# Editing a minibinder against a Spirochaetota DUF1667 protein

The starting design was a 73-residue minibinder that lay against its target, a DUF1667 domain-containing protein from Spirochaetota, mainly through one helix and one strand. All structures and effects on binding described here came from computation, not from experiments at the bench.

Target sequence: MSEMICITCPLGCHLSIQRISETEISVTGNRCSRGETYAKEELLFPKRVVTTTCRAVGLPAGAQAASLYAPRRVPVRTADAFPKEKIPELLKLAANLEVTLPVRRGEVLVRDALGTGIDLVATRTISCGEPS

Starting binder sequence: DEEELRNLKRVRVKRSGNEIEVLVPPEGAEELADELFWALMLEAEKKGSPVTVVGEIRKLPDWARIKIRRIEQ

Folding the sequences together gives this model.
Amino acid sequence: MSEMICITCPLGCHLSIQRISETEISVTGNRCSRGETYAKEELLFPKRVVTTTCRAVGLPAGAQAASLYAPRRVPVRTADAFPKEKIPELLKLAANLEVTLPVRRGEVLVRDALGTGIDLVATRTISCGEPS
Amino acid sequence: DEEELRNLKRVRVKRSGNEIEVLVPPEGAEELADELFWALMLEAEKKGSPVTVVGEIRKLPDWARIKIRRIEQ
């Protein structure tokens, strides 16, 4: 049905893929079990840790006098690998989310995002408009 | 360039248009991606560049791939 390159190691095995059913695929061309596992995960349940930004509201203390240097967005990411098929929806949710400052790194901003069981968390502490 | 990627110690960077790809050891990859993304986000804000910067991290047994790109709203 299709082909892909295994990237789990430098060999770059050329994999041949045939879908047997909605939940099962056949993989050939792999030289180790990692190639088969890679292909199945990538095709059946592709996931990525996703990082993006959300709008910040409630300017950090001290930032009003230096607004040109204060971040207007909060960097966020999924706490774990997130279903790739839902990433477009996640990006829309994040783009419309307003995060009230201050915020701490690791703070859960959206629990169980889009019904995945995966949280969206802040990746930076922002309290005074002083990024590191 | 592909030979150099196979001999990675810590970080390799490849730029292609509006996308940056970084290959790193898998441990600590999320922390590195957070720092890199933060720096790029701040630079984009200072320049008044496009609003949204998006990153994706794929962890593999021997390395992690971090891709960061701009998305227009």

The binder's second helix set F37, W38 and M41 against a surface formed by the target's T51 to T53, P71 and P75. Around them, binder D34 and E35 formed salt bridges with target arginines (R77, R105 and R124 between them), and E45 hydrogen bonded to the backbone of target R72 and R73.

The binder's third strand paired with a target strand, G55 with target T51 and I57 with target V49, while binder R58 bridged to target E42. The following loop, from L60 to W63, lay by the target's I7, P10, R34 and Y38. Each mutant was compared with the baseline, the best design up to that point.

## 1. E31R, V53E and P61S

Computationally, the binder carrying E31R, V53E and P61S bound comparably to the baseline, and the edits were not kept. R31 came to rest against target R105, putting like charges together where the glutamate had only brushed it. Position 53 remained at the margin of the target strand, and S61 replaced the proline's packing on target R34 with a hydrogen bond. Small gains and losses may have cancelled.

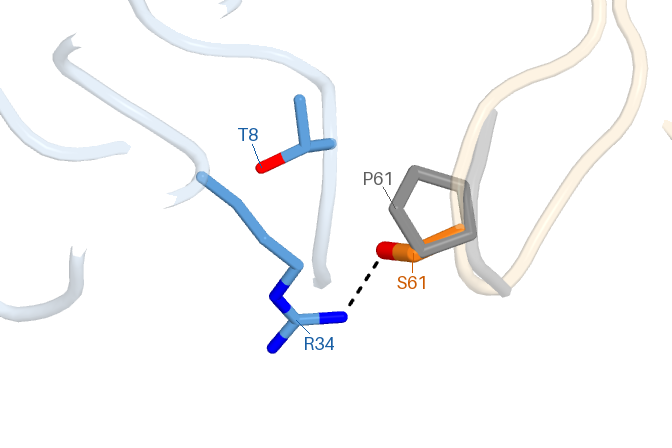
P61S beside target T8 and R34, with the old side chain in gray, the new one in orange and the target's residues in blue. In every panel, a dashed line is a polar contact in that particular model; a bond that most other predictions lack is treated as absent in the text.

## 2. E45D, L60E and P61L

The prediction for E45D, L60E and P61L was that binding went down, so the baseline stood. Aspartate is a methylene shorter than glutamate, and D45 lost the hydrogen bonds to the backbone of target R72 and R73, resting on target Y69 and R72 instead. E60 put a charge beside target I7 and gave up the leucine's contact with target Y38, while L61 hardly reached target R34. The shortened reach at 45 and the charge at 60 were both plausible causes, but neither was tested alone.

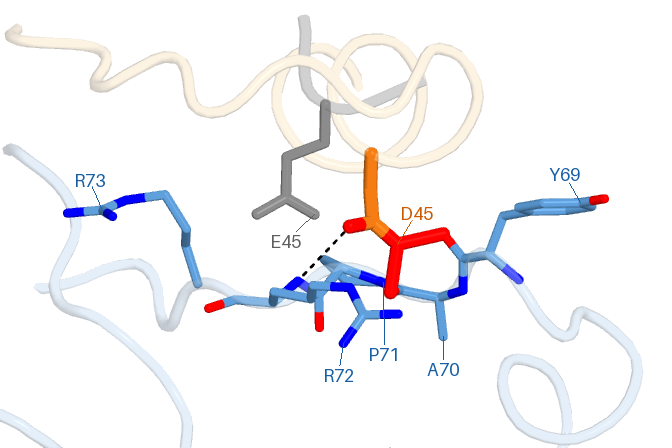
E45D with the target segment from Y69 to R73.

## 3. D62H

With D62H, predicted binding stayed put, and the aspartate was retained. The salt bridge to target R34 disappeared, and the histidine settled against target C9. Either the new contact compensated or the ion pair had been worth little, as is common where water competes for both charges.

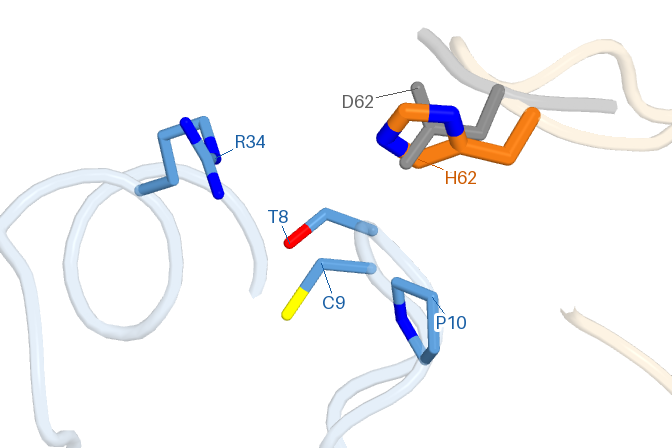
D62H near target T8, C9, P10 and R34.

## 4. V53I

With V53I, the modelled hold of the binder on the target tightened, and this mutant became the baseline. The valine had only skimmed target T51, T52 and T53, whereas I53 made a hydrogen bond to target T52 through its backbone. An isoleucine side chain cannot form such a bond, so its effect was probably indirect. It shares valine's preference for strands, and its extra carbon may have seated this one a little differently.

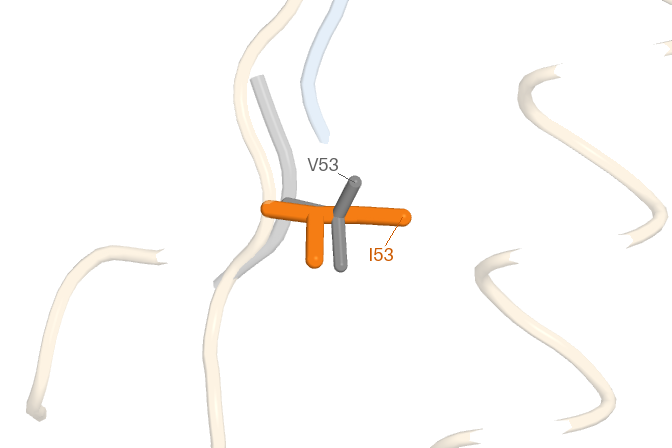
V53I, with no target residue near enough to be drawn.

## 5. E30D, L42R and D62A

Introduced into the baseline, E30D, L42R and D62A produced no net change in computed binding and were set aside. D30 gained a salt bridge to target R77, and R42 lay on target P71 as the leucine had. A62 gave up the bridge to target R34 for contact with target C9 and P10, and binder L60 slipped off target T8. One ion pair had been exchanged for another, and again the design managed without a charge at 62.

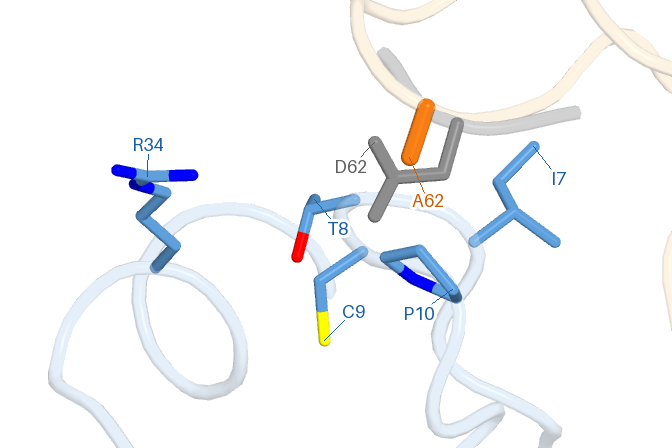
D62A among target I7, T8, C9, P10 and R34.

## 6. W38Y, L42N and I57W

The variant with W38Y, L42N and I57W was predicted to bind worse and was dropped. The tryptophan at 38 had spanned target P71, P75, R124 and I126, but the smaller tyrosine reached only P75 and R124. N42 also let go of target P71. Along the helix, D34, M41 and E45 each lost some packing, though E30 gained a bridge to target R77.

W57 preserved both the backbone pairing and the packing with target V49. The visible damage therefore lay on the helix, which pointed toward the edits at 38 and 42 without clearing the one at 57.

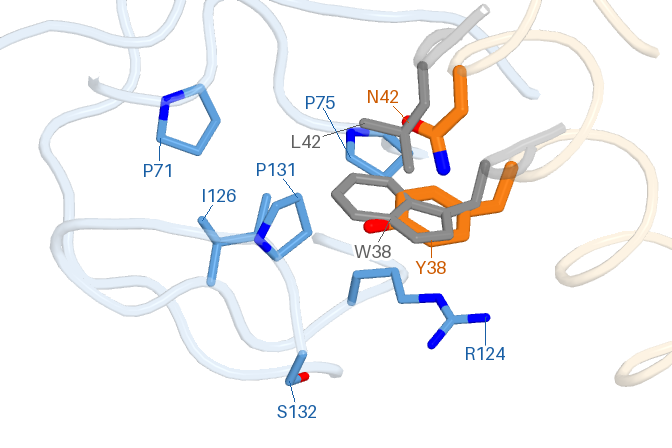
W38Y and L42N with target P71, P75, R124 and I126.

## 7. P61F

In the model, the binder carrying P61F bound about as well as the baseline, which remained in place. The phenylalanine kept the proline's contact with target R34 and added target T8. Covering more of this edge of the site evidently brought little net return.

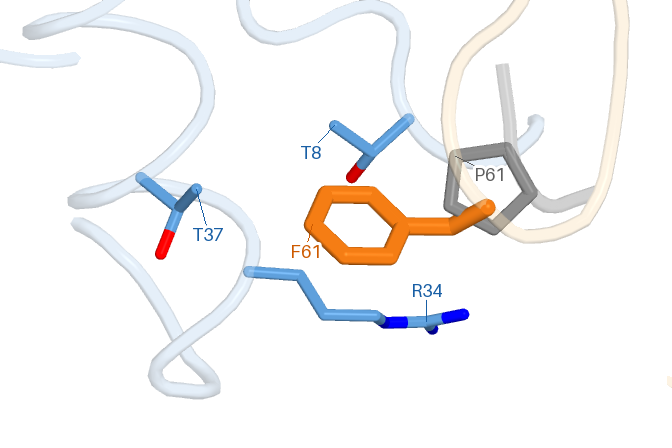
P61F next to target T8, R34 and T37.

## 8. I57M

For I57M the call was a rise in predicted binding, and the edit was carried forward alongside V53I. Methionine, like isoleucine, paired with target V49 through the backbone and packed against it. A flexible, unbranched chain may have fitted that valine more comfortably, but the contacts did not explain the gain. Indeed, binder L60 lost target T8 and I53 lost its hydrogen bond to target T52, a warning against giving that bond too much weight.

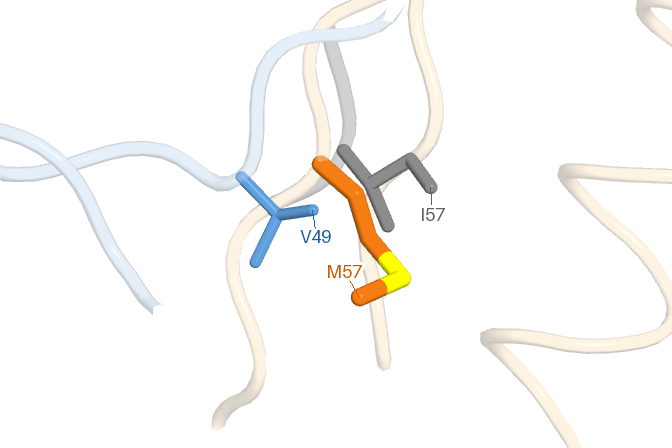
I57M against target V49.

## 9. P61F with M57 in place

On the new baseline, P61F left computed binding where it was and was not adopted. Here the proline had no persistent contact with the target, while the phenylalanine lay against target T8, R34 and T37. Even starting from an unengaged position, the added contact made no clear difference.

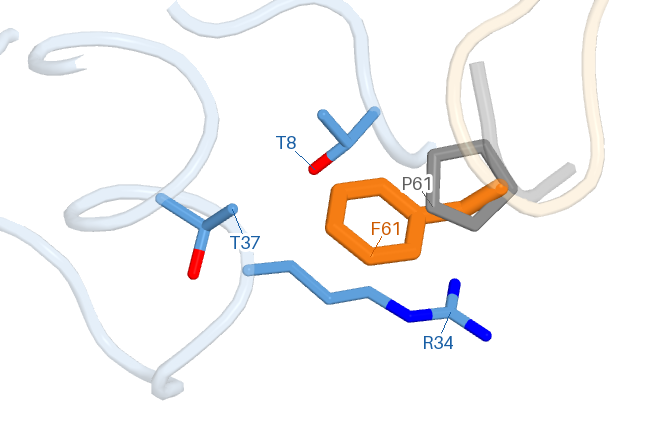
P61F in the M57 background, with target T8, R34 and T37.

## 10. F37N

With F37N, the binder's predicted grip was unchanged, so the baseline kept its phenylalanine. That ring had covered target T51, T52, T53 and P75. The asparagine instead hydrogen bonded to target T51 and to the backbone of target T52, while binder I53 regained its bond to T52 and packed on target T53. Threonines offer both methyl and hydroxyl groups, which may be why this patch accepted ring packing and hydrogen bonding about equally.

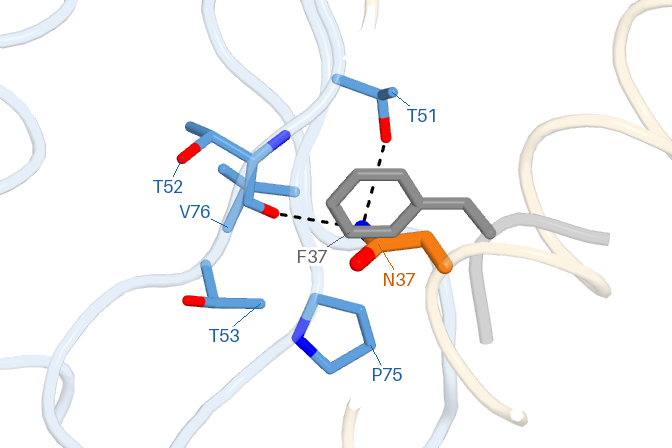
F37N over target T51, T52, T53, P75 and V76.

## 11. F37D

Placed in the baseline, F37D produced a loss in modelled binding and was discarded. Aspartate is nearly the same shape as asparagine, and it too bonded to the backbone of target T52. It only packed against target T51, however, and binder M41 lost target P75. Added backbone bonds from binder I53 and G55 did not make up the difference.

Since the neutral amide had been tolerated, loss of the ring was an insufficient explanation. More likely, the carboxylate paid for shedding water with no salt bridge in return, and it had no side-chain hydrogen to donate.

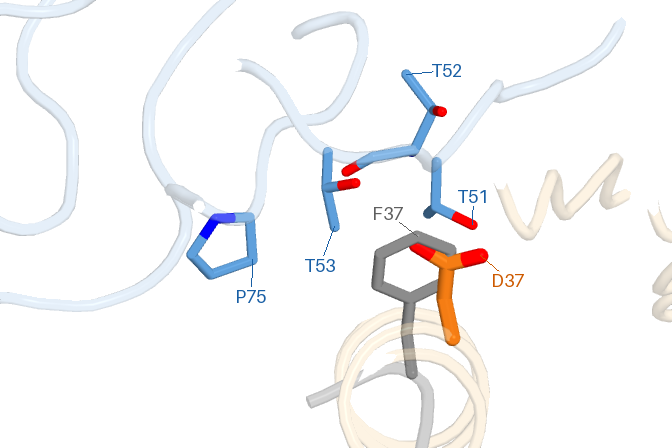
F37D facing target T51, T52, T53 and P75.

## 12. W38D

For the W38D variant, the computed interface bound far worse, and the tryptophan stayed. In place of broad packing across target P71, P75, R124 and I126, the aspartate merely grazed P75, T123 and R124. Binder M41 lost target R73, and E45 lost both target P71 and its bond to the R72 backbone. New contacts from the distant L60 and W63 were no remedy.

The nearby arginine offered no salt bridge to this short acid. The indole appeared to fill a largely nonpolar space and steady the neighbouring helix, consistent with the similar erosion in the mutant containing W38Y.

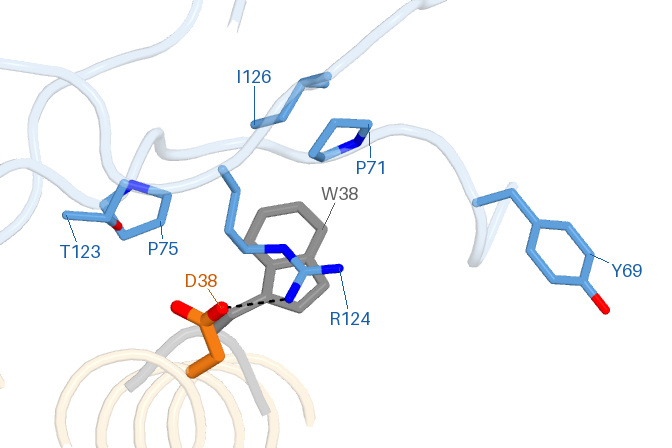
W38D with target Y69, P71, P75, T123, R124 and I126.

## 13. L42I

Computationally, the L42I binder was on a par with the baseline, and the leucine was kept. It had packed on target Y69 and P71, whereas the isoleucine made only glancing contact with P71. Together with the earlier mutant containing L42R, this suggested that close packing here was of secondary importance.

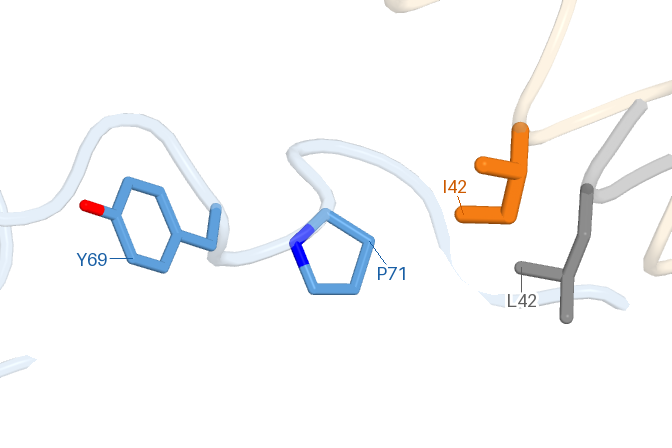
L42I beside target Y69 and P71.

## 14. E30D, F37Y and P61A

The forecast for E30D, F37Y and P61A was flat binding, and none was carried forward. Y37 covered the same target residues as the phenylalanine, so there seemed to be room for a hydroxyl. D30 stayed at the fringe of target R77 and R105, this time without a salt bridge. A61 scarcely met target R34, and binder L60 recovered target T8.

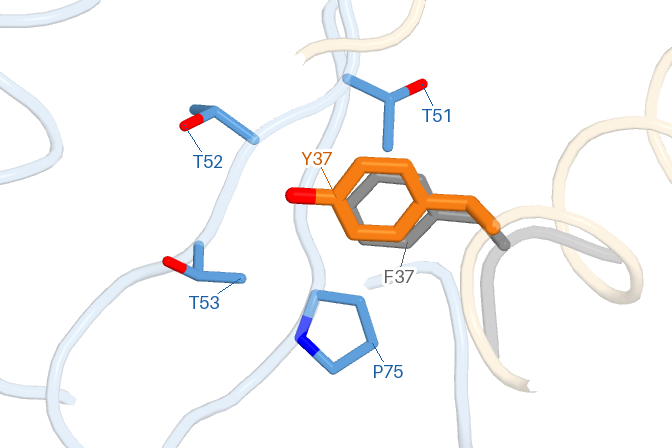
F37Y against target T51, T52, T53 and P75.

## 15. R58K

With R58K, predicted binding held level, leaving the baseline as it was. The arginine had bridged to target E41 and E42 and packed on target Y38. Lysine kept only the E42 bridge and, like arginine, sat close to the positive target R48. A cation near E42 may have been sufficient, although no uncharged residue was tried to test that.

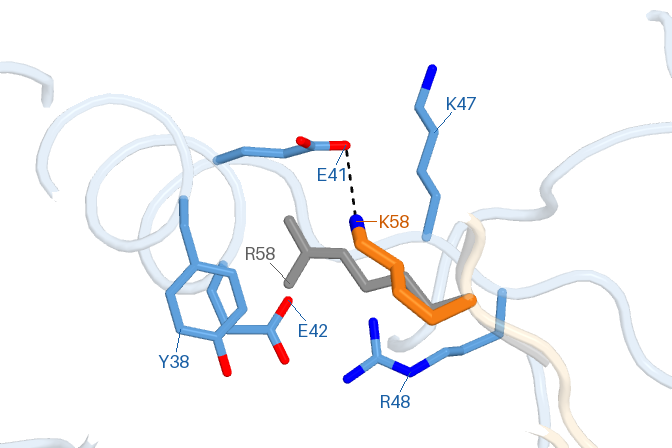
R58K among target Y38, E41, E42, K47 and R48.

## 16. E45Q

With E45Q, the modelled hold on the target neither tightened nor loosened, and E45 remained. Glutamine kept the packing on target P71 and R72 and bonded to the backbone of target A70 and R72, where glutamate had used R72 and R73. The charge thus looked dispensable. Reach to the backbone may have mattered more, since the shorter aspartate had lost these bonds in the second mutant.

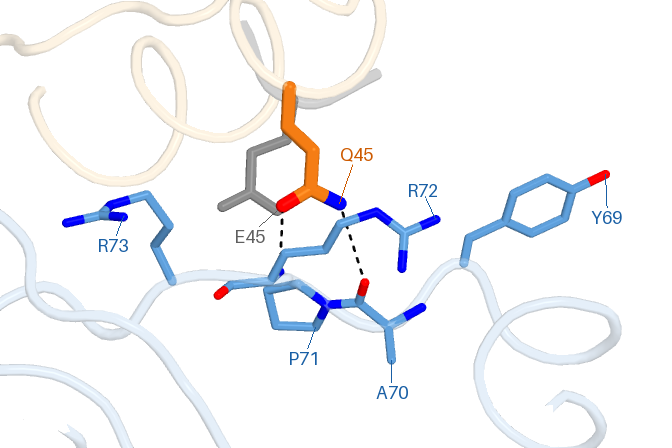
E45Q along target Y69, A70, P71, R72 and R73.

## 17. F37N, P50D and T52V

Introduced together, F37N, P50D and T52V produced a gain in predicted binding and became part of the baseline. N37 packed on target T51 and T52 and bonded to the T52 backbone. D50 made no lasting target contact, and binder V52 only lightly touched target T52, T53 and R73.

The binder's strand nevertheless engaged more fully: I53 and G55 gained backbone bonds to target T52 and T51, and E56 reached target I87. On the helix, D34 lost its bridge to target R105 and W38 lost target I126. F37N alone had been neutral on the same baseline, so the gain apparently required at least one companion edit. These may have adjusted the start of the strand, but their shares could not be separated.

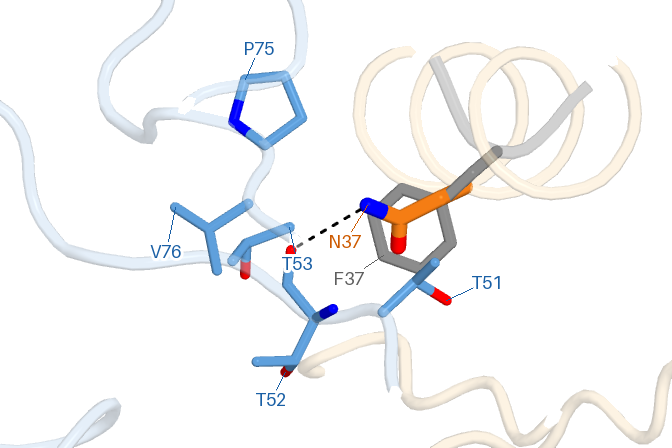
F37N as part of the triple mutant, with target T51, T52, T53, P75 and V76.

## 18. R65I

The R65I variant bound no differently in the prediction and was not taken up. Isoleucine on the binder's fourth strand kept the packing on target I7. It removed a salt bridge to target E42, but also a positive charge near target R48, and binder R58 lost its bridge to target E41. Lost attraction and relieved repulsion may have roughly balanced.

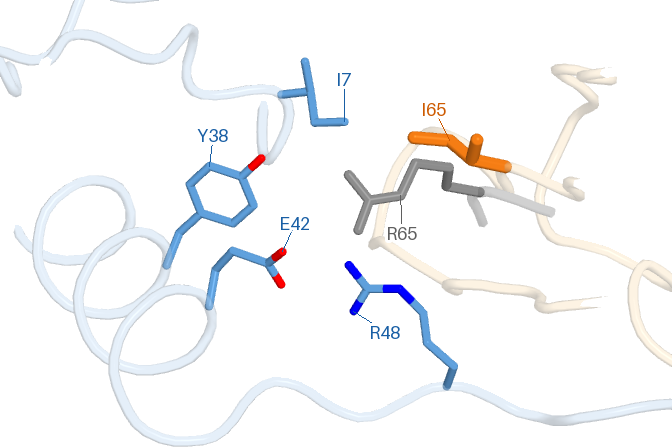
R65I near target I7, Y38, E42 and R48.

## 19. V54P

Computationally, the binder carrying V54P bound far less favorably than the baseline, and the edit was rejected. Proline still packed on target L91, as valine had. However, binder I53 lost its backbone bond to target T52 and N37 lost its packing there, while M41 picked up target P71. Proline has no amide hydrogen and restricts backbone angles, so it probably distorted the strand beside the pairing at G55. The modest contact changes alone hardly accounted for so large a loss.

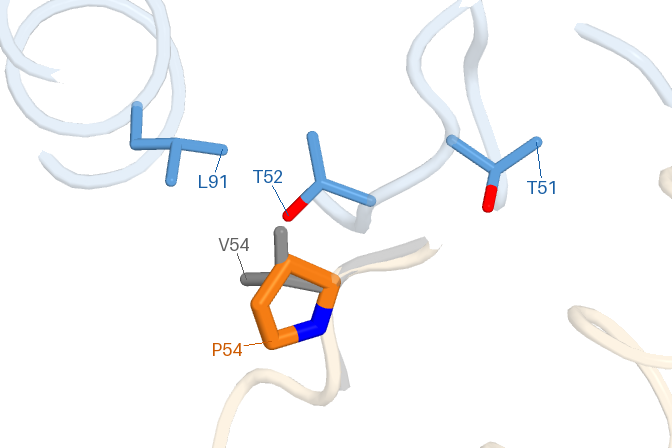
V54P with target T51, T52 and L91.

## The resulting design and what the target wants

The best design was mutant 17, carrying F37N, P50D, T52V, V53I and I57M. It was predicted to bind far better than the start, with a confidently modelled interface.

Final binder sequence: DEEELRNLKRVRVKRSGNEIEVLVPPEGAEELADELNWALMLEAEKKGSDVVIVGEMRKLPDWARIKIRRIEQ

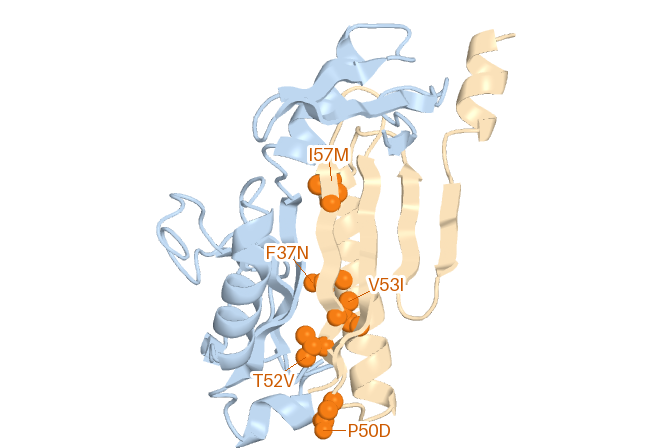
The final complex, with the target in pale blue, the binder in pale orange and the side chains that differ from the start as orange spheres.

The predictions favored an undistorted binder strand paired with target V49 to T52. Isoleucine at 53 and methionine at 57 each improved predicted binding on their own, and valine at 54, against target L91, was much preferred to proline. G55 paired with target T51 in both the starting and final designs but was never varied.

On the helix, they favored tryptophan at 38, lying across target P71, P75 and R124 and flanked by the unedited M41. Position 37 accepted an aromatic ring or a neutral amide against the target's threonines, and position 45 accepted glutamate or glutamine, both long enough to reach the backbone around target R72. Binder positions 30, 42, 61, 62 and 65 looked forgiving, and extra contacts or exchanged salt bridges there brought no predicted gain. The clearest things to avoid were aspartate at 37 or 38, despite the target's many nearby arginines, and proline at 54 in the pairing strand.